Designing a minibinder against ThiN

The target is the archaeal phosphomethylpyrimidine kinase / thiamin-phosphate synthase ThiN.

Target sequence: MKVSAFEVASRYVYPSLRRRLVQVLREKGLKQDEIAELLHITQSAVSRYLKKDRGALIDVEQFKDIDEKVKEIAEWVIEERPSEYEIHKSLVKLTLEMLGKGYVCNFHSLIDPTLNPKECNVCLELFS

Starting binder: MSARMRRLHRRLERLDAQIPQQGPAGEFFAADYEYATDEQLDELDRILKEMREEYEREQAAKQ

A model of the two together, with the target as the first chain:
Amino acid sequence: MKVSAFEVASRYVYPSLRRRLVQVLREKGLKQDEIAELLHITQSAVSRYLKKDRGALIDVEQFKDIDEKVKEIAEWVIEERPSEYEIHKSLVKLTLEMLGKGYVCNFHSLIDPTLNPKECNVCLELFS
Amino acid sequence: MSARMRRLHRRLERLDAQIPQQGPAGEFFAADYEYATDEQLDELDRILKEMREEYEREQAAKQ
């Protein structure tokens, strides 16, 4: 294993969830500067998340249970205006849920050619 | 694994070494979208797209 689950989570899964959250907020009619303010990130980061066809990121929409939780986070963000730390905690929890459900294993094996998906149950055992 | 896939993994490793894992103030998560250049992010997208395409080609060849 050359790429740990922590690296996959931080570099790929978490940003994919943040991108989906940004998309959902944009679909609700928020402007990019409003999204940046609510999420405690820069407007340039919002613009980068909204770019069409982010091939380095996972399509979160294909996982309907995860996508529904992102939509719930979006509503909570608008209504309660939580802190950076509260949003971070919510996104980390959802990141670990994706790992625990095996939704990331195919992507992990794509970027780490030394990983054997038939033998690797690490995330399923730890986070399910 | 094809030779093309090995070259793609080496490209990914080299690019990953250039992109900060943390921001300049130690920001730990998603720093790439704050501090990487647009060129670095576009290259990452290309590498992963090519890796997915090569993976599909390798799977088709096994049938």

All structures and binding effects described here are computed, and none has been measured.

1. What does Asp38Asn do in the binder's third helix? Prediction: the variant is expected to bind worse. The salt bridge to target Arg48 becomes a neutral hydrogen bond, and elsewhere binder Gln21 and Asp32 lose contact with target Arg11. A negative charge probably suits Arg48 better. The starting design remains the incumbent, the best so far.

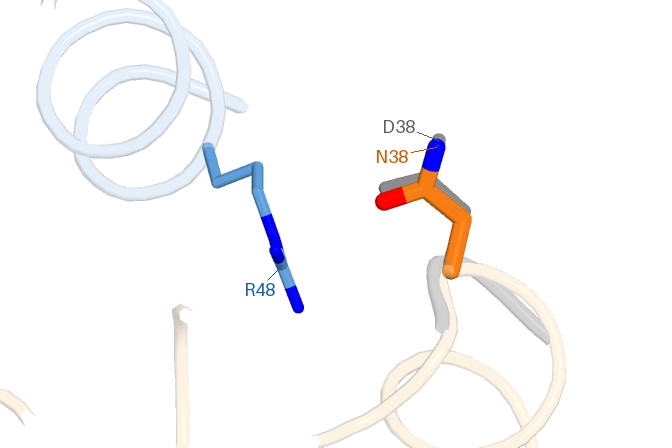
Asp38Asn beside target Arg48, with the old side chain gray, the new one orange and the target blue. Only one of the repeated predictions is pictured each time, with dashes for its possible hydrogen bonds; a bond that most other predictions lack is treated as absent in the text.

2. How does His9Val fare in the binder's first helix? Prediction: it is strongly disfavored by the calculation. Histidine hydrogen-bonds to the backbone of target Leu110 and rests against Ile111 and Pro113. Valine's side chain cannot form that bond, but the variant cannot be placed reliably on the target, so the cause is uncertain.

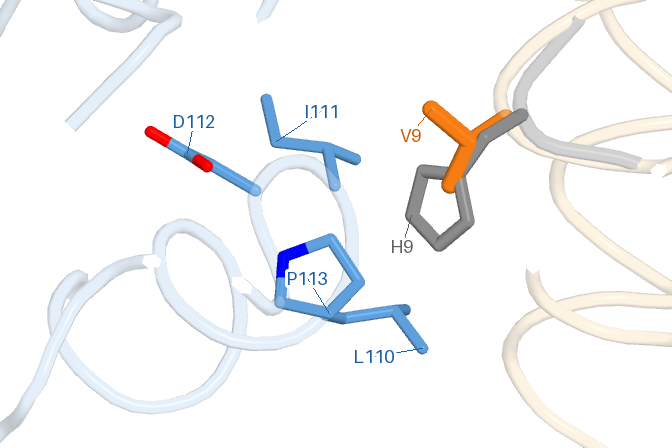
His9Val with target Leu110, Ile111, Asp112 and Pro113.

3. What about Phe29Ser, in the loop before the binder's second helix? Prediction: the change is expected to reduce affinity. The phenyl ring lies against target Tyr14 and His88, whereas serine only grazes Ser10 and Tyr14. New contacts elsewhere, including a salt bridge from binder Lys49 to target Asp53, apparently cannot replace the ring.

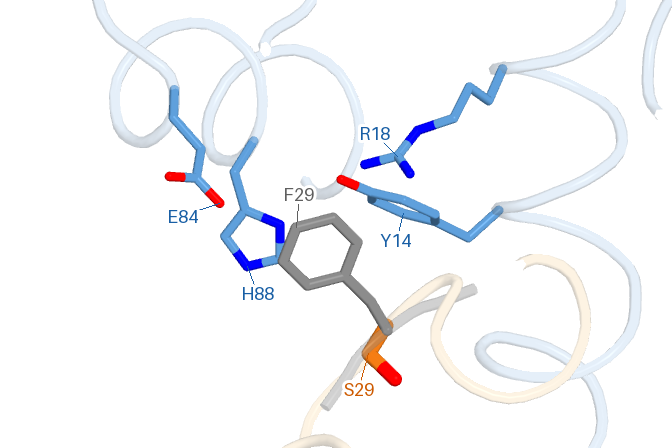
Phe29Ser with target Tyr14, Arg18, Glu84 and His88.

4. What follows from Asp16Asn in the first helix? Prediction: it is expected to enhance affinity, and the variant becomes the incumbent. Aspartate forms a salt bridge with target Arg11 but sits near the negative Glu7. Asparagine hydrogen-bonds to target Arg11 and Tyr12, and its backbone also bonds to Arg11. Less repulsion and the added bonds plausibly outweigh the lost bridge.

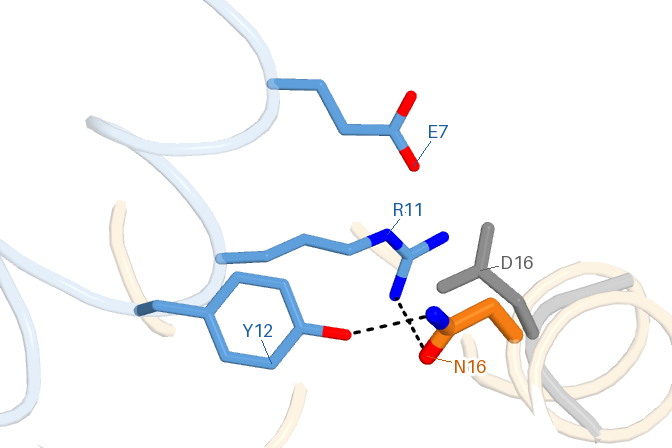
Asp16Asn with target Glu7, Arg11 and Tyr12.

5. How does Tyr33Phe, in the second helix, compare with the incumbent? Prediction: removing the hydroxyl is predicted to be harmful. Both rings nestle among target Pro15, Arg48, Tyr49, Arg54 and Leu57, and the binder's backbone keeps its hydrogen bond to Arg48. The contacts do not explain the loss.

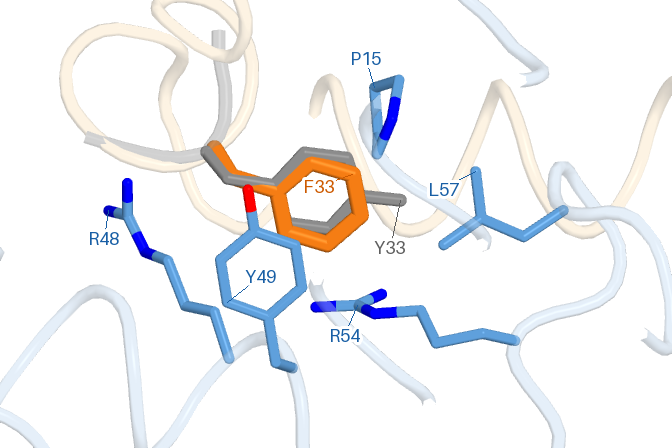
Tyr33Phe among target Pro15, Arg48, Tyr49, Arg54 and Leu57.

6. Back in the loop, what does Phe29Asn do? Prediction: this variant is predicted to bind much worse. Asparagine finds no lasting partner in place of target Tyr14 and His88. Binder Tyr33 also leaves target Pro15, and binder Glu34 loses its bond to the backbone of target Thr42. Together with the serine result, this suggests the site prefers a large hydrophobic group.

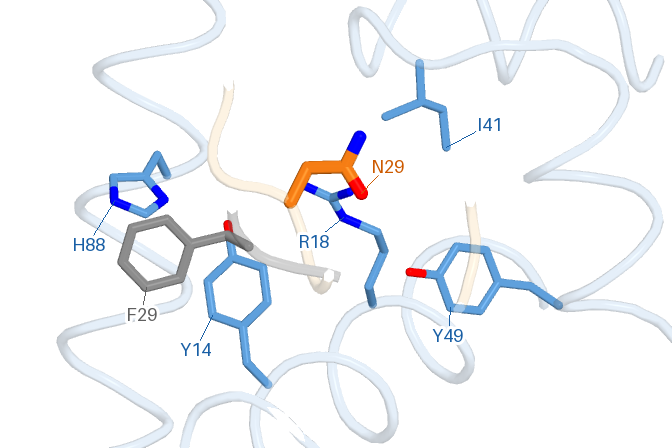
Phe29Asn with target Tyr14, Arg18, Ile41, Tyr49 and His88.

7. What happens with Glu34Asp in the second helix? Prediction: it is expected to hurt considerably. Glutamate reaches the backbone of target Thr42 and lies against Ala45. Aspartate still hydrogen-bonds to Thr42 but loses both of those contacts, and binder Phe29 parts from target His88. Since the charge is unchanged, reach is the likely issue.

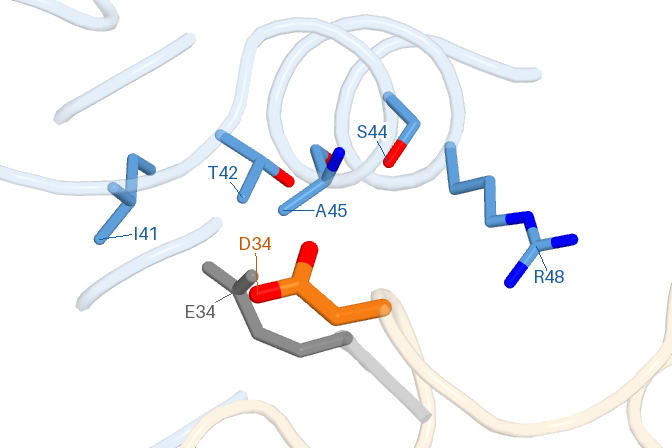
Glu34Asp with target Thr42, Ala45 and Arg48.

8. How does Leu41Ile fare in the third helix? Prediction: the calculation disfavors it. Either side chain leans on target Arg48, and the backbone of binder Ile19 even gains a hydrogen bond to target Arg11. The contacts offer no clear cause, though isoleucine's branching near the backbone may fit this spot less well.

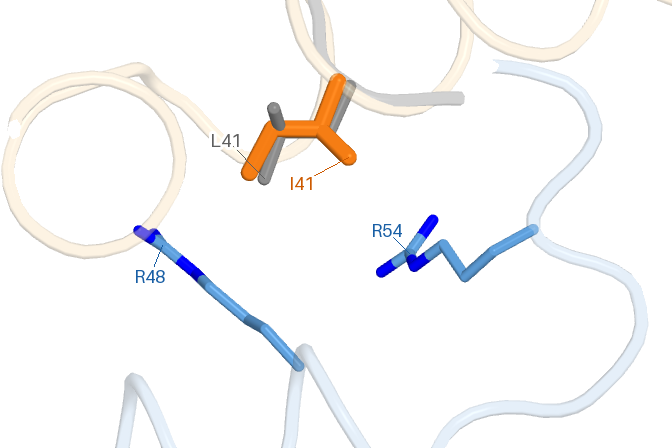
Leu41Ile with target Arg48 and Arg54.

9. A turn further along, what does Asp45Glu do? Prediction: it is expected to reduce affinity sharply. Aspartate forms a salt bridge with target Arg54 and hydrogen-bonds to the backbone of Gly55 and Ala56. Glutamate keeps the bridge but bonds to the Arg54 backbone instead, while binder Arg52 loses its bond to target Gly55. The extra carbon seems to upset a close fit against this target loop.

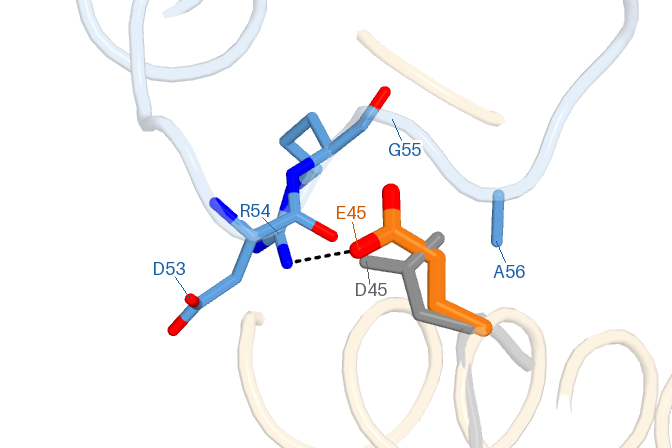
Asp45Glu with target Asp53, Arg54, Gly55 and Ala56.

10. What is the effect of Arg52Lys, also in the third helix? Prediction: it is predicted to be harmless but no better, so the incumbent keeps arginine. Arginine hydrogen-bonds to the backbone of target Gly55 and Leu57. Lysine retains the Gly55 bond and touches target Leu110, which may be an even trade.

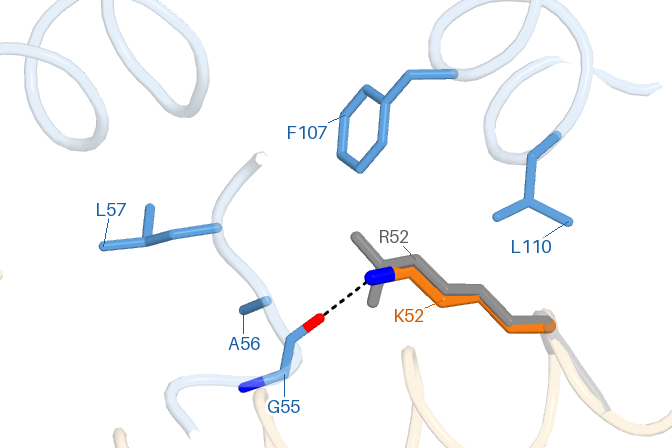
Arg52Lys with target Gly55, Leu57, Phe107 and Leu110.

11. What does Asn16Phe bring to the first helix? Prediction: the variant is predicted to bind far worse. The ring lies against target Arg11 and Tyr12 without asparagine's hydrogen bonds, and binder His9 and Leu12 lose their packing against target Ile111. Being uncharged is apparently not enough here, and a compact polar group seems to fit best.

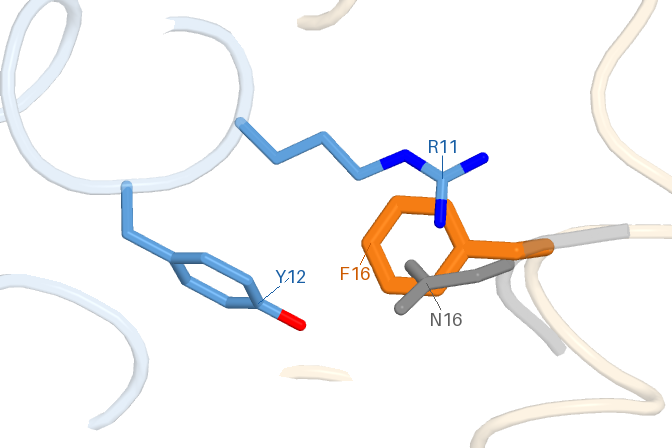
Asn16Phe with target Arg11 and Tyr12.

12. How does the second helix take Tyr33Met? Prediction: the change is expected to hurt. Methionine keeps contact with target Arg48, Tyr49 and Arg54 but misses Pro15 and Leu57. A flexible chain probably fills this pocket less fully, although the phenylalanine variant suggests that a ring alone does not match tyrosine either.

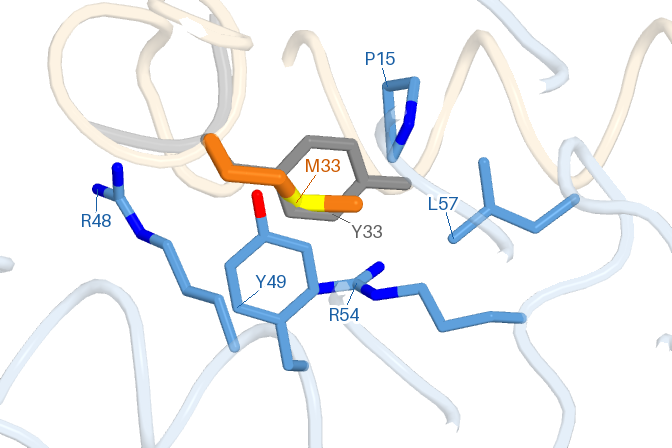
Tyr33Met among target Pro15, Arg48, Tyr49, Arg54 and Leu57.

13. What about Leu41Met in the third helix? Prediction: it is disfavored by the calculation. Leucine's contact with target Arg48 disappears, and methionine merely brushes Arg54. With isoleucine also falling short, leucine's particular shape appears to matter beyond its hydrophobicity.

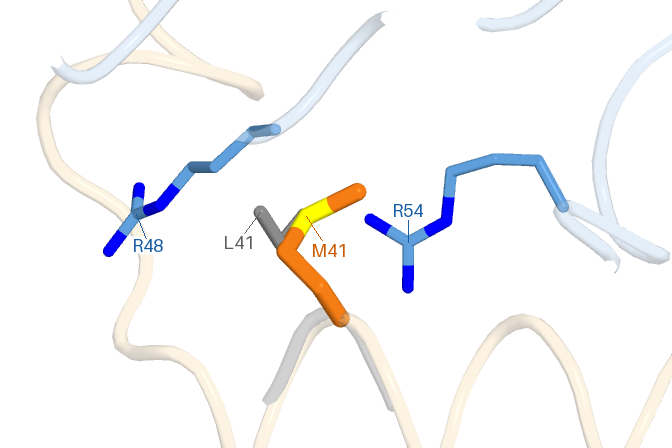
Leu41Met with target Arg48 and Arg54.

14. How does Leu48Ile fare in the same helix? Prediction: it is predicted to be helpful, and it joins Asn16 in the incumbent. Leucine touches target Ala56 and Phe107, while isoleucine keeps both and adds Tyr12 and Gly55. Its branching likely matches this largely nonpolar patch better. The same swap is disfavored at binder position 41, so the surroundings matter.

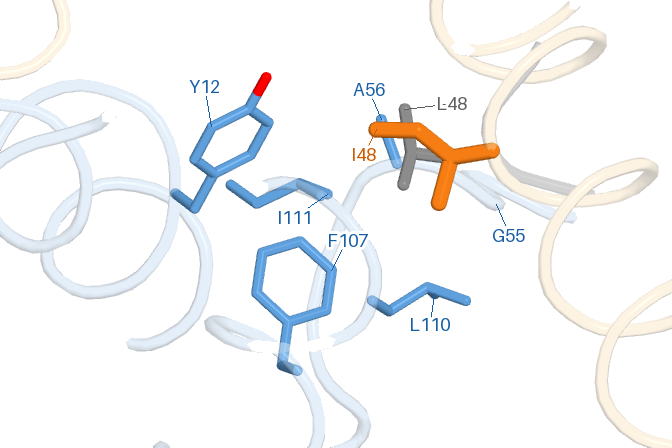
Leu48Ile with target Tyr12, Gly55, Ala56 and Phe107.

15. What does Asp32Glu do in the second helix? Prediction: it is expected to reduce affinity. Both acids form a salt bridge with target Arg11, so the contacts leave the difference unexplained. One possibility is that a longer side chain gives up more freedom to make the same interaction.

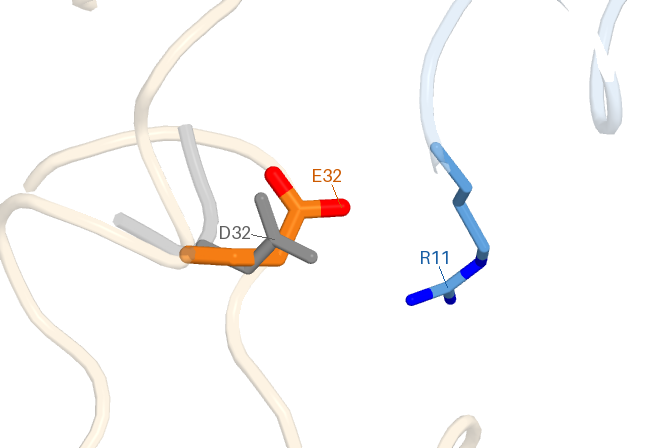
Asp32Glu beside target Arg11.

16. What happens with Leu44Arg in the third helix? Prediction: the variant is predicted to bind better and takes over as incumbent. Contact shifts from target Ala56 to Tyr12, while binder Phe29 gains target Ala9 and binder Ile48 gains target Ile111. This packing may outweigh two apparent costs: the new positive charge sits near target Arg11, and binder Asn16 loses its side-chain bond to that residue.

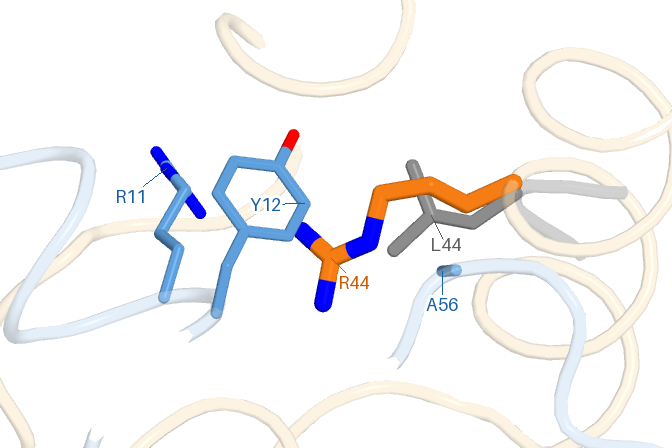
Leu44Arg with target Arg11, Tyr12 and Ala56.

17. How does Ala36Met fare in the loop between the second and third helices? Prediction: it is predicted to be very harmful. Both residues hydrogen-bond to target Arg48 through their own backbone, and binder Tyr33 gains packing against Arg48. These contacts do not account for the drop, though the short loop may accommodate extra bulk poorly.

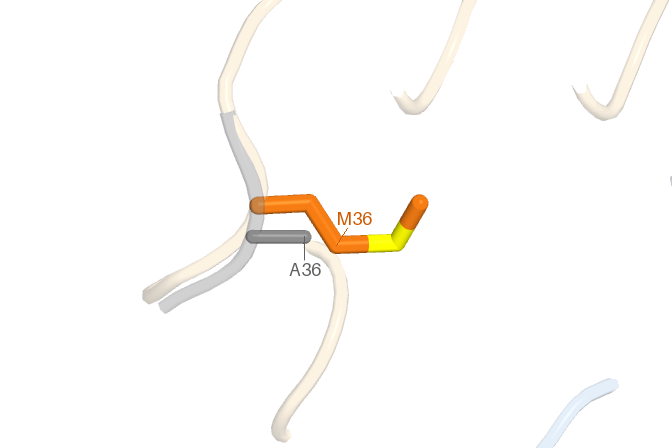
Ala36Met, with no target residue near enough to be drawn.

The best design carries Asp16Asn, Leu44Arg and Leu48Ile. It is predicted to bind far better than the starting binder, and its interface is modelled with confidence.

Final binder: MSARMRRLHRRLERLNAQIPQQGPAGEFFAADYEYATDEQLDERDRIIKEMREEYEREQAAKQ

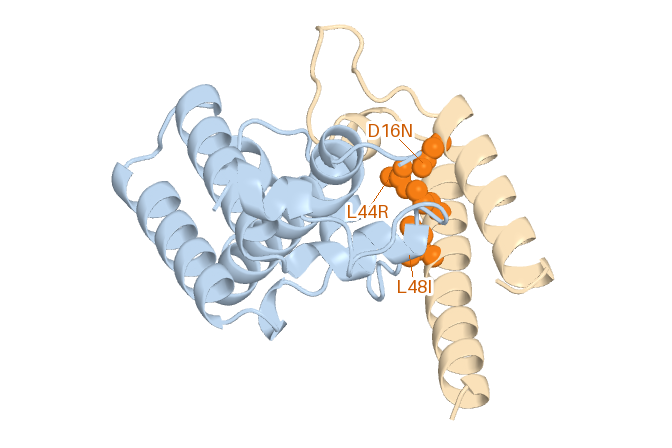
The final complex, with the target pale blue, the binder pale orange and the side chains changed by Asp16Asn, Leu44Arg and Leu48Ile as orange spheres.

What does ThiN want from a binder? The predictions favor acids facing its basic residues: binder Asp32 at target Arg11, Asp38 at target Arg48 and Asp45 at target Arg54. Length matters too, with aspartate preferred at binder positions 32 and 45, and glutamate at 34 to reach target Thr42. They also favor hydrogen bonding from binder His9 and a neutral Asn16, while position 52 accepts arginine or lysine.

For packing, the calculations prefer binder Phe29 against target Tyr14 and His88, Tyr33 in the pocket around target Tyr49, and Leu41 on target Arg48, with binder Arg44 and Ile48 both meeting target Tyr12. On the binder, they argue against small polar residues at 29, bulky ones at 16 or 36, valine at 9 and removing the charge at 38. Even conservative swaps need care, since a single carbon added at 45 or removed at 34 brings a large predicted loss.